The target was a DUF6292 domain-containing protein from Streptomycetaceae.

Target sequence: MTIRTDHQPYVHAAVAAVEDIGLTVLAYAITGRPPAVRTAAVTLAPPESGPYADEEADFELVWDESFGWVLRLPAEAGTSDWFMGEDLVPSPERVARWADMVLSSPGLTPSREDGPQRLPEGDDDAFETRLSAFAASA

Starting minibinder sequence: RRRRDRGRVAFEDEEGNPAFVVFRSFLRLLRRVLEARRRGEPVSPRDLRLARAVARRLKEYAPEGSRVVEVR

A model of the two together, with the target as the first chain:
């Protein structure tokens, strides 16, 4: 039986990195825990400059254990999802740099939408170990 | 790393896990905006946008009846 690592410490580390790079976090939520899929949502303040500076809609940076990080951007018909892709548990600093690049230069930062990178019910000791590395983080 | 040490307010689910965390400065902003609007006082467009975002996320993510815990 595989222990399912709580993701809140990883999300917290990502929030800290996002703030370190100069973005402002208003709040974050742990939106799913076992037996549900592990998910979280980070609410960002609108940027003060750049292409999204005048947007009224909310900006959310979302993490999902199957899809990884997704930045939800305002669009004419609701929201548009921008997928980081590649790695489910990238370093918090890489997440922050990616989010900053998308918000400042969306035309230069392609969305990398793919299907889920792991099965929803999969046991994956390597994945759990990667998440557990953040348990000692403040 | 002073930004990382900003005060936070956690809204806990019935198992004691934080379900929603909001930075205290933005809760104070929301309160100030609500009070100013009740008095008919002007509010900057940016403060209004931020307050609306905080209010929406409180409604969406903070469980009704949740325990409110201050975090350092």
């Amino acid at each position: 039986m595989t222990i399912r690592t709580d993701h809140q410490p990883y999300v917290h580390a990502a929030v800290a990195a996002v703030e370190d790079i100069g973005l402002t976090v208003l709040a974050y939520a742990i939106t799913g825990r076992p037996p549900a899929v592990r998910t979280a949502a980070v609410t960002l303040a609108p940027p003060e400059s750049g292409p999204y500076a005048d947007e009224e809609a909310d900006f959310e940076l979302v993490w999902d254990e199957s899809f990884g990080w997704v930045l939800r951007l305002p669009a004419e018909a609701g929201t548009s999802d921008w997928f980081m892709g590649e790695d489910l548990v990238p370093s918090p600093e890489r997440v922050a740099r990616w989010a900053d690049m998308v918000l400042s230069s969306p035309g230069l930062t392609p969305s990398r939408e793919d299907g889920p990178q792991r099965l929803p019910e999969g046991d994956d000791d390597a994945f759990e170990t990667r998440l557990s590395a953040f348990a000692a983080s403040a | 790393r002073r930004r990382r040490d900003r005060g936070r307010v956690a809204f806990e689910d019935e198992e004691g896990n934080p379900a929603f965390v909001v930075f205290r400065s933005f809760l104070r902003l929301l309160r100030r905006v609500l009070e100013a609007r009740r008095r008919g006082e002007p509010v900057s467009p940016r403060d209004l946008r931020l307050a609306r975002a905080v209010a929406r996320r409180l409604k969406e993510y903070a469980p009704e009846g949740s325990r409110v815990v201050e975090v350092r």

All structures and binding effects were computational predictions, and none was measured experimentally.

Following p.Phe20Tyr + p.Ala53His, the binder was predicted to bind far more weakly than its parent, the starting design. Phe20, in the binder's second strand, had packed against target Ala27, Tyr28 and Ala29, while Ala53, in its second helix, had only grazed target Leu26. The variant could not be placed reliably on the target. Both new side chains were larger and more polar and may have fitted poorly, but no contacts were available to confirm this.

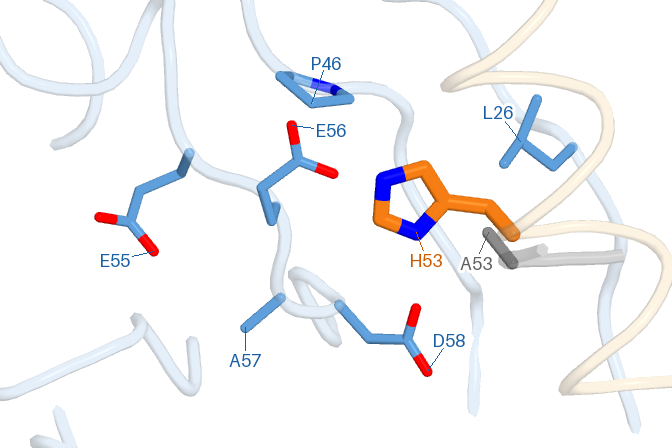
Binder p.Ala53His with target Leu26, Pro46 and Asp58, showing the old side chain in gray, the new one in orange and target residues in blue. The close-ups each come from a single predicted structure, whose polar contacts are dashed; the text counts only contacts that most of the models share.

The p.Arg3Tyr + p.Arg49Lys + p.Arg56Pro design was modelled as probably a worse binder. In the binder's second helix, Lys49 preserved the hydrogen bonds to the backbone of target Ala53 and Glu55, but Pro56 gave up the salt bridge to target Asp58. Binder Leu50 also lost its packing against target Leu26, possibly because proline disturbed the helix. Binder loop position 3 made little contact in either form.

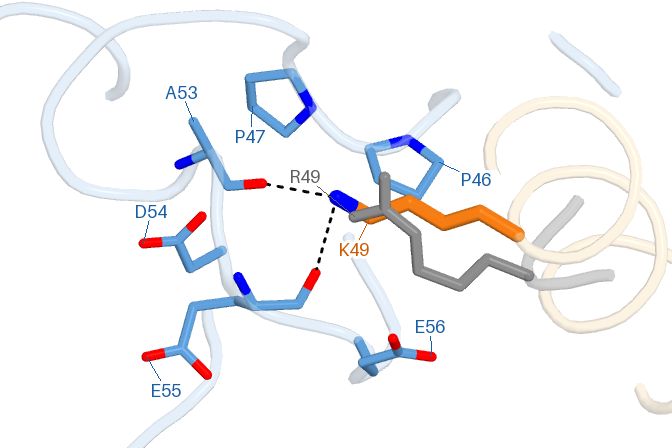
Binder p.Arg49Lys with target Pro46, Ala53, Glu55 and Glu56.

One would expect the p.Arg8Asn + p.Arg56Asp variant to bind far more weakly than the parent. In the binder's first strand, the shorter Asn8 lost the hydrogen bond to target His12. Binder Asp56 removed the salt bridge to target Asp58, and binder Arg49 lost its hydrogen bonds to the target backbone. A negative charge probably suited this acidic surface poorly, although the two mutations were not tested separately.

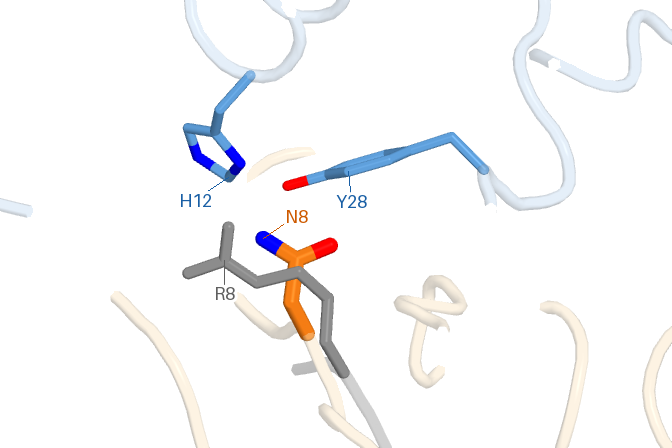
Binder p.Arg8Asn with target His12 and Tyr28.

After p.Glu15Asp + p.Val69Arg, predicted binding was much weaker. Neither binder position, one in a loop and the other in the third strand, touched the target consistently before or after. The binder nevertheless shifted, its Phe20 gaining contacts with target Gln8 and Ile30 while polar links to target His12, Glu19 and Arg33 disappeared. Local contacts did not explain the movement, and the starting design remained the parent.

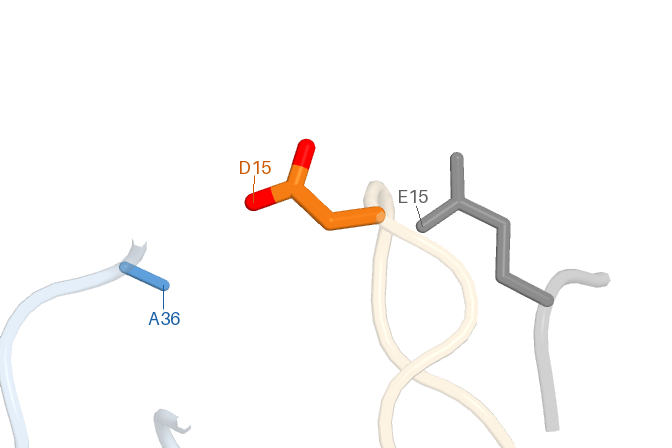
Binder p.Glu15Asp with target Ala36, the old binder superimposed on the new pose.

The prediction for p.Ala19Leu + p.Phe23Pro was that it was probably a better binder, and it became the parent. Both mutations lay in the binder's second strand. Leu19 kept the backbone pairing with target Ile30. Pro23, which has no amide hydrogen to donate, lost the backbone hydrogen bond to target Leu26, along with the packing against target Val25. Binder Arg8 took over the salt bridge to target Glu19 from binder Arg6. That exchange may have helped, but the contacts did not clearly account for the gain.

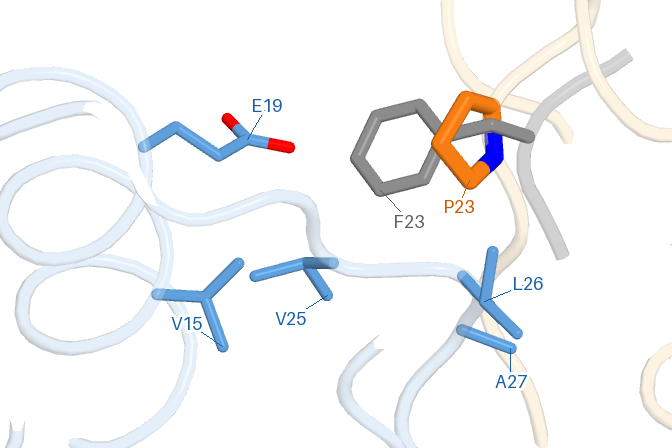
Binder p.Phe23Pro with target Glu19, Val25, Leu26 and Ala27.

The p.Arg8His + p.Val54Tyr + p.Arg56His variant was expected to bind far more weakly than the new parent. Binder Arg8 had lain against target His12 and paired with target Glu19, binder Arg56 had paired with target Asp58, and binder Val54 had brushed target Leu26. No dependable arrangement of the complex emerged. Histidine, being shorter and mostly uncharged, was probably a poor substitute in those salt bridges, and the effect of the bulky tyrosine remained unknown.

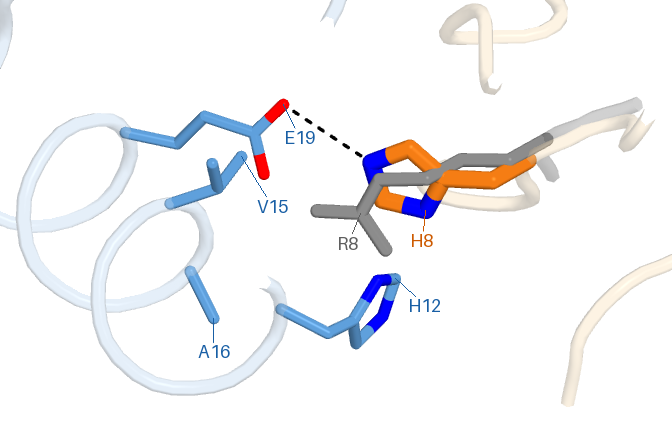
Binder p.Arg8His with target His12, Val15, Ala16 and Glu19.

Following p.Arg8Ile + p.Tyr61Phe, computed binding was far weaker. The model gave no trustworthy placement, so any explanation rested on the parent's contacts. Isoleucine could not reproduce the salt bridge from binder Arg8 to target Glu19. Phenylalanine retained the ring with which Tyr61, in the binder's second helix, had covered target Ala29 and Thr31, but lacked its hydroxyl. The arginine was the likelier cause, although this was not isolated.

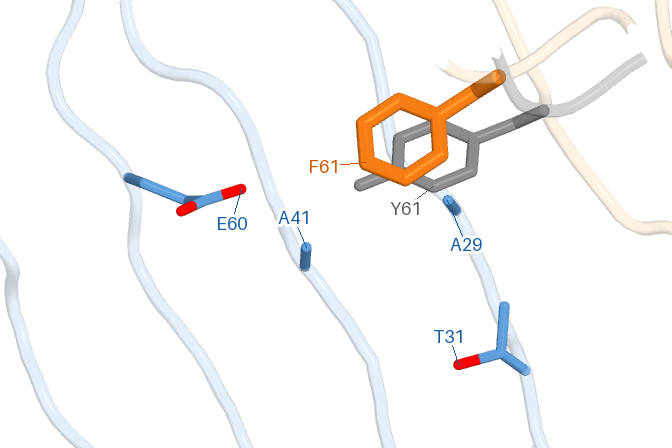
Binder p.Tyr61Phe with target Ala29, Thr31, Ala41 and Glu60.

The p.Asn17Ser + p.Leu19Phe + p.Arg46Met design was predicted to be a much worse binder. Binder Ser17 added a hydrogen bond to the backbone of target Gly32, and binder Phe19 added packing against target Gln8 and Ile30, while Met46 in the second helix made no lasting contact. However, binder Pro18 lost its hold on target Gln8 and Arg33, and binder Arg8 no longer rested on target His12. The new contacts may have displaced more useful ones.

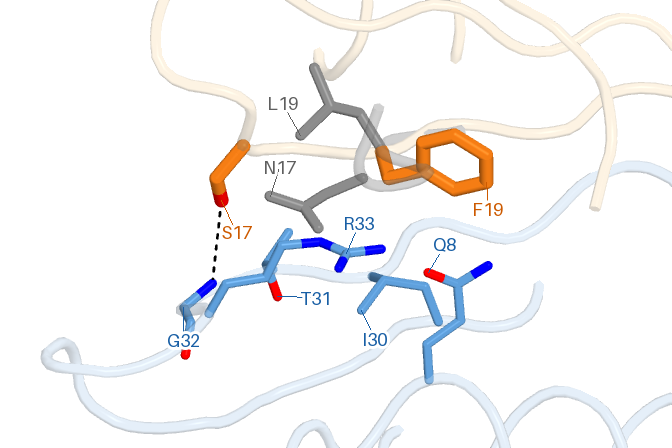
Binder p.Leu19Phe + p.Asn17Ser with target Gln8, Ile30, Gly32 and Arg33.

One would expect p.Pro18His + p.Phe20Trp + p.Pro23Met to bind less tightly than the parent. In the binder loop, His18 engaged target Thr31 instead of Gln8 and Arg33. Along the binder's second strand, Trp20 reached target Tyr28, and Met23 restored the backbone hydrogen bond to target Leu26. Yet the binder moved, and its Arg8, Asn17 and Val22 lost their packing against target His12, Arg33 and Ala27, respectively. Fuller strand contact apparently did not compensate.

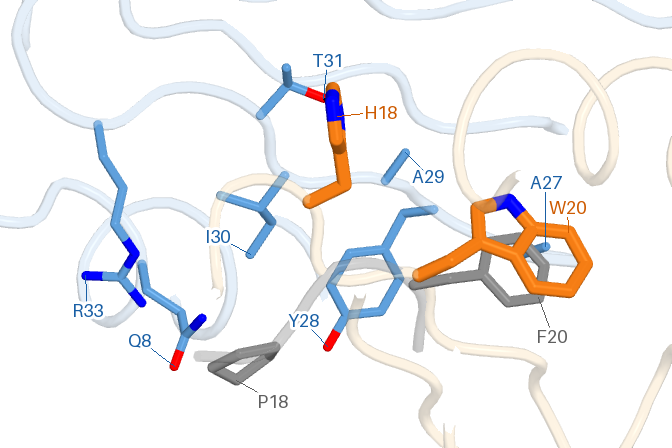
Binder p.Phe20Trp + p.Pro18His with target Gln8, Ala27 to Thr31, and Arg33.

With p.Phe26Met + p.Ala53Arg, the binder was modelled as binding far more weakly. Met26, in its first helix, still lay against target Thr24 and Leu26. Binder Ala53 had simply packed against target Asp58, whereas Arg53 formed a salt bridge with it and hydrogen bonds to the backbone of target Glu55 and Glu56. Elsewhere, binder Arg8 turned from target His12 to Tyr28, and the binder loop lost packing against target Gln8 and Arg33. Accommodating the long arginine may have disturbed these distant contacts.

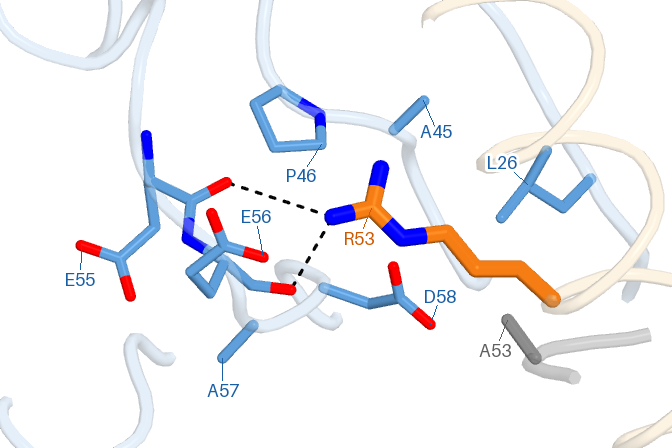
Binder p.Ala53Arg with target Leu26, Pro46, Glu55, Glu56 and Asp58.

The p.Pro18Val + p.Leu50His design was computed to be probably a better binder and replaced the parent. Binder Val18 preserved the packing against target Gln8 and the backbone hydrogen bond to target Arg33. His50, in the binder's second helix, sat against target Leu26 and Ala45 as leucine had, while binder Arg57 lost packing against target Glu60. These nearly unchanged contacts left the improvement unexplained.

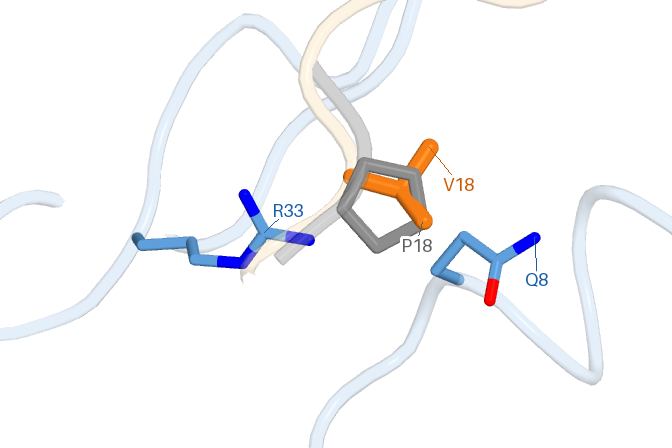
Binder p.Pro18Val with target Gln8 and Arg33.

Compared with this parent, p.Arg8Ile + p.Glu60Arg + p.Tyr61Phe was expected to bind much more weakly. Binder Glu60 had made no stable contact, whereas binder Arg8 had held target His12 and Glu19, and binder Tyr61 had covered target Ala29 and Thr31. As with the earlier design containing Ile8 and Phe61, no reliable complex was obtained, which again implicated one or both of those mutations.

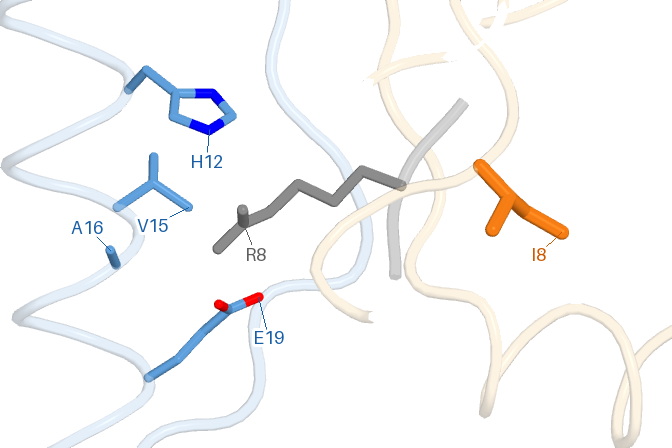
Binder p.Arg8Ile with target His12 and Glu19, the variant superimposed on the parent's pose.

Following p.Pro23Glu + p.Phe26Ser, predicted binding fell sharply. Binder Pro23 had touched the target only lightly, but Glu23 brought a negative charge close to target Glu19. Binder Ser26 exchanged packing against target Thr24 and Leu26 for a hydrogen bond to the latter's backbone, and binder Arg46 lost its salt bridge to target Glu48. Charge repulsion was a plausible contributor, though it was not tested alone.

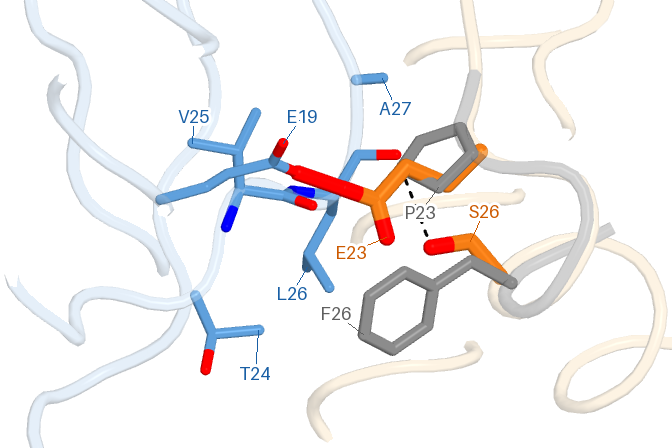
Binder p.Pro23Glu + p.Phe26Ser with target Glu19, Thr24 and Leu26.

The model marked p.Phe20Leu + p.Glu60Arg + p.Val69Arg as probably a better binder, and all three mutations were carried forward. Binder Leu20 packed only against target Ala29, where phenylalanine had spanned Ala27 to Ala29, and neither new arginine made a persistent contact. Added positive charge may have complemented the acidic target at a distance. Both arginines had also appeared in unfavorable designs, however, so neither guaranteed a gain.

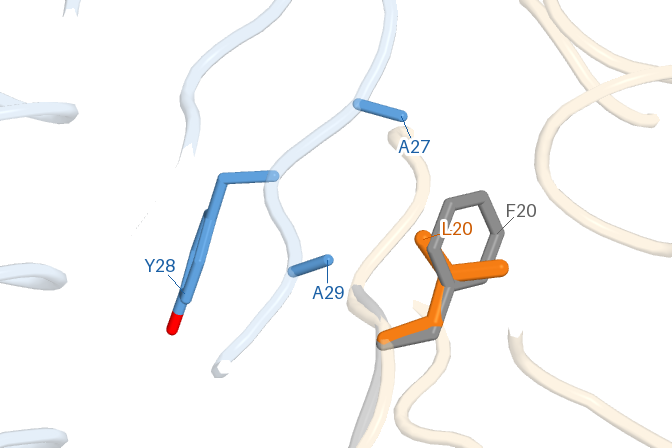
Binder p.Phe20Leu with target Ala27, Tyr28 and Ala29.

One would expect the p.Leu20Lys + p.Arg46Asn variant to bind far less tightly than the updated parent. Its position on the target could not be established with confidence. Binder Lys20 introduced a charge where leucine had met the nonpolar target Ala29, and binder Asn46 could not maintain the salt bridge to target Glu48. Either mutation could have been responsible.

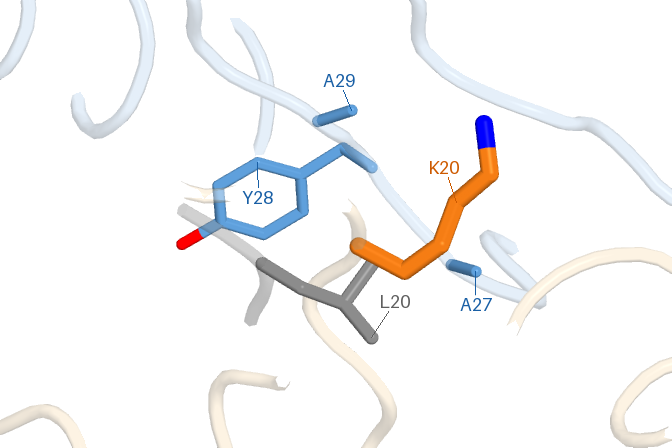
Binder p.Leu20Lys with target Ala27, Tyr28 and Ala29.

After p.Arg6Phe + p.Phe26Ser + p.Arg56Gln, the binder was predicted to bind about as strongly as before, and the parent was retained. The salt bridges from binder Arg6 and Arg56 to target Asp20 and Asp58 disappeared. Binder Ser26 again traded packing for a hydrogen bond to the backbone of target Leu26, and binder Arg57 gained packing against target Thr43. The replaced side chains thus seemed dispensable in this combination, which pointed toward binder Glu23 as the larger problem in the earlier Ser26 design.

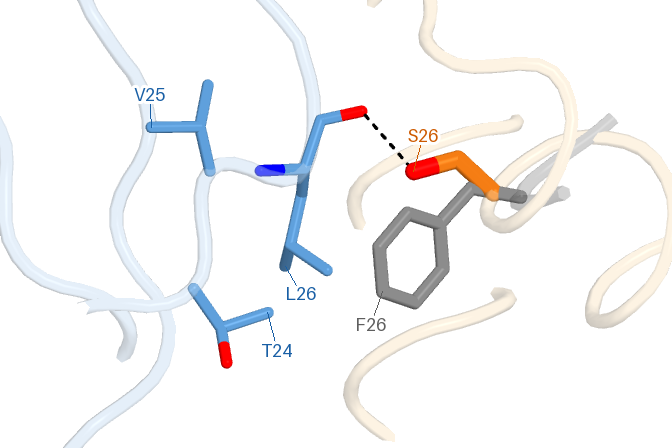
Binder p.Phe26Ser with target Thr24, Val25 and Leu26.

The best design overall carried p.Pro18Val + p.Ala19Leu + p.Phe20Leu + p.Phe23Pro + p.Leu50His + p.Glu60Arg + p.Val69Arg. It was predicted to bind far better than the starting design, with a confidently modelled interface.

Final sequence: RRRRDRGRVAFEDEEGNVLLVVPRSFLRLLRRVLEARRRGEPVSPRDLRHARAVARRLKRYAPEGSRVREVR

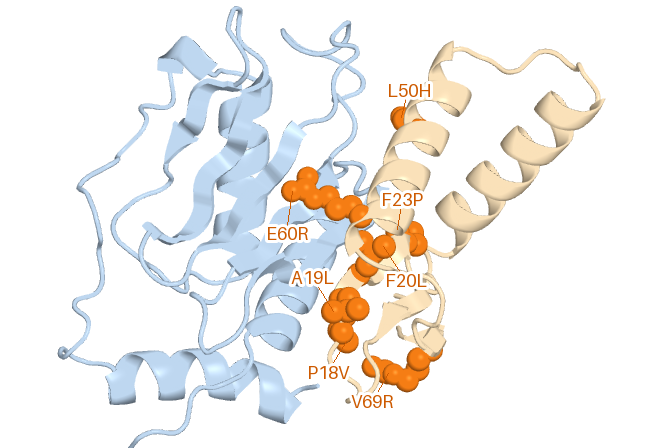
The final complex, with the target in pale blue, the binder in pale orange and side chains that differ from the start as orange spheres.

The predictions favored a binder whose second strand paired through the backbone of positions 19 and 21 with target Ile30 and Tyr28, with moderately sized nonpolar side chains at binder positions 18 to 21. They also favored binder Arg8 against target His12 and Glu19, and binder Asn17 and Val18 against target Arg33 and Gln8. Every design that replaced Arg8 fared far worse, although each carried other mutations.

In the binder's second helix, the preferred design placed the rings of His50 and Tyr61 against target Leu26 and Ala29, and Arg46, Arg56 and Arg57 opposite target Glu48, Asp58 and Glu60, although Arg56 appeared replaceable. With the caveat that mutations were always combined, the predictions disfavored acidic residues at binder positions 23 and 56, polar groups at 20, bulky residues at 53, and extra local contacts gained at the expense of those with target Gln8, His12 and Arg33.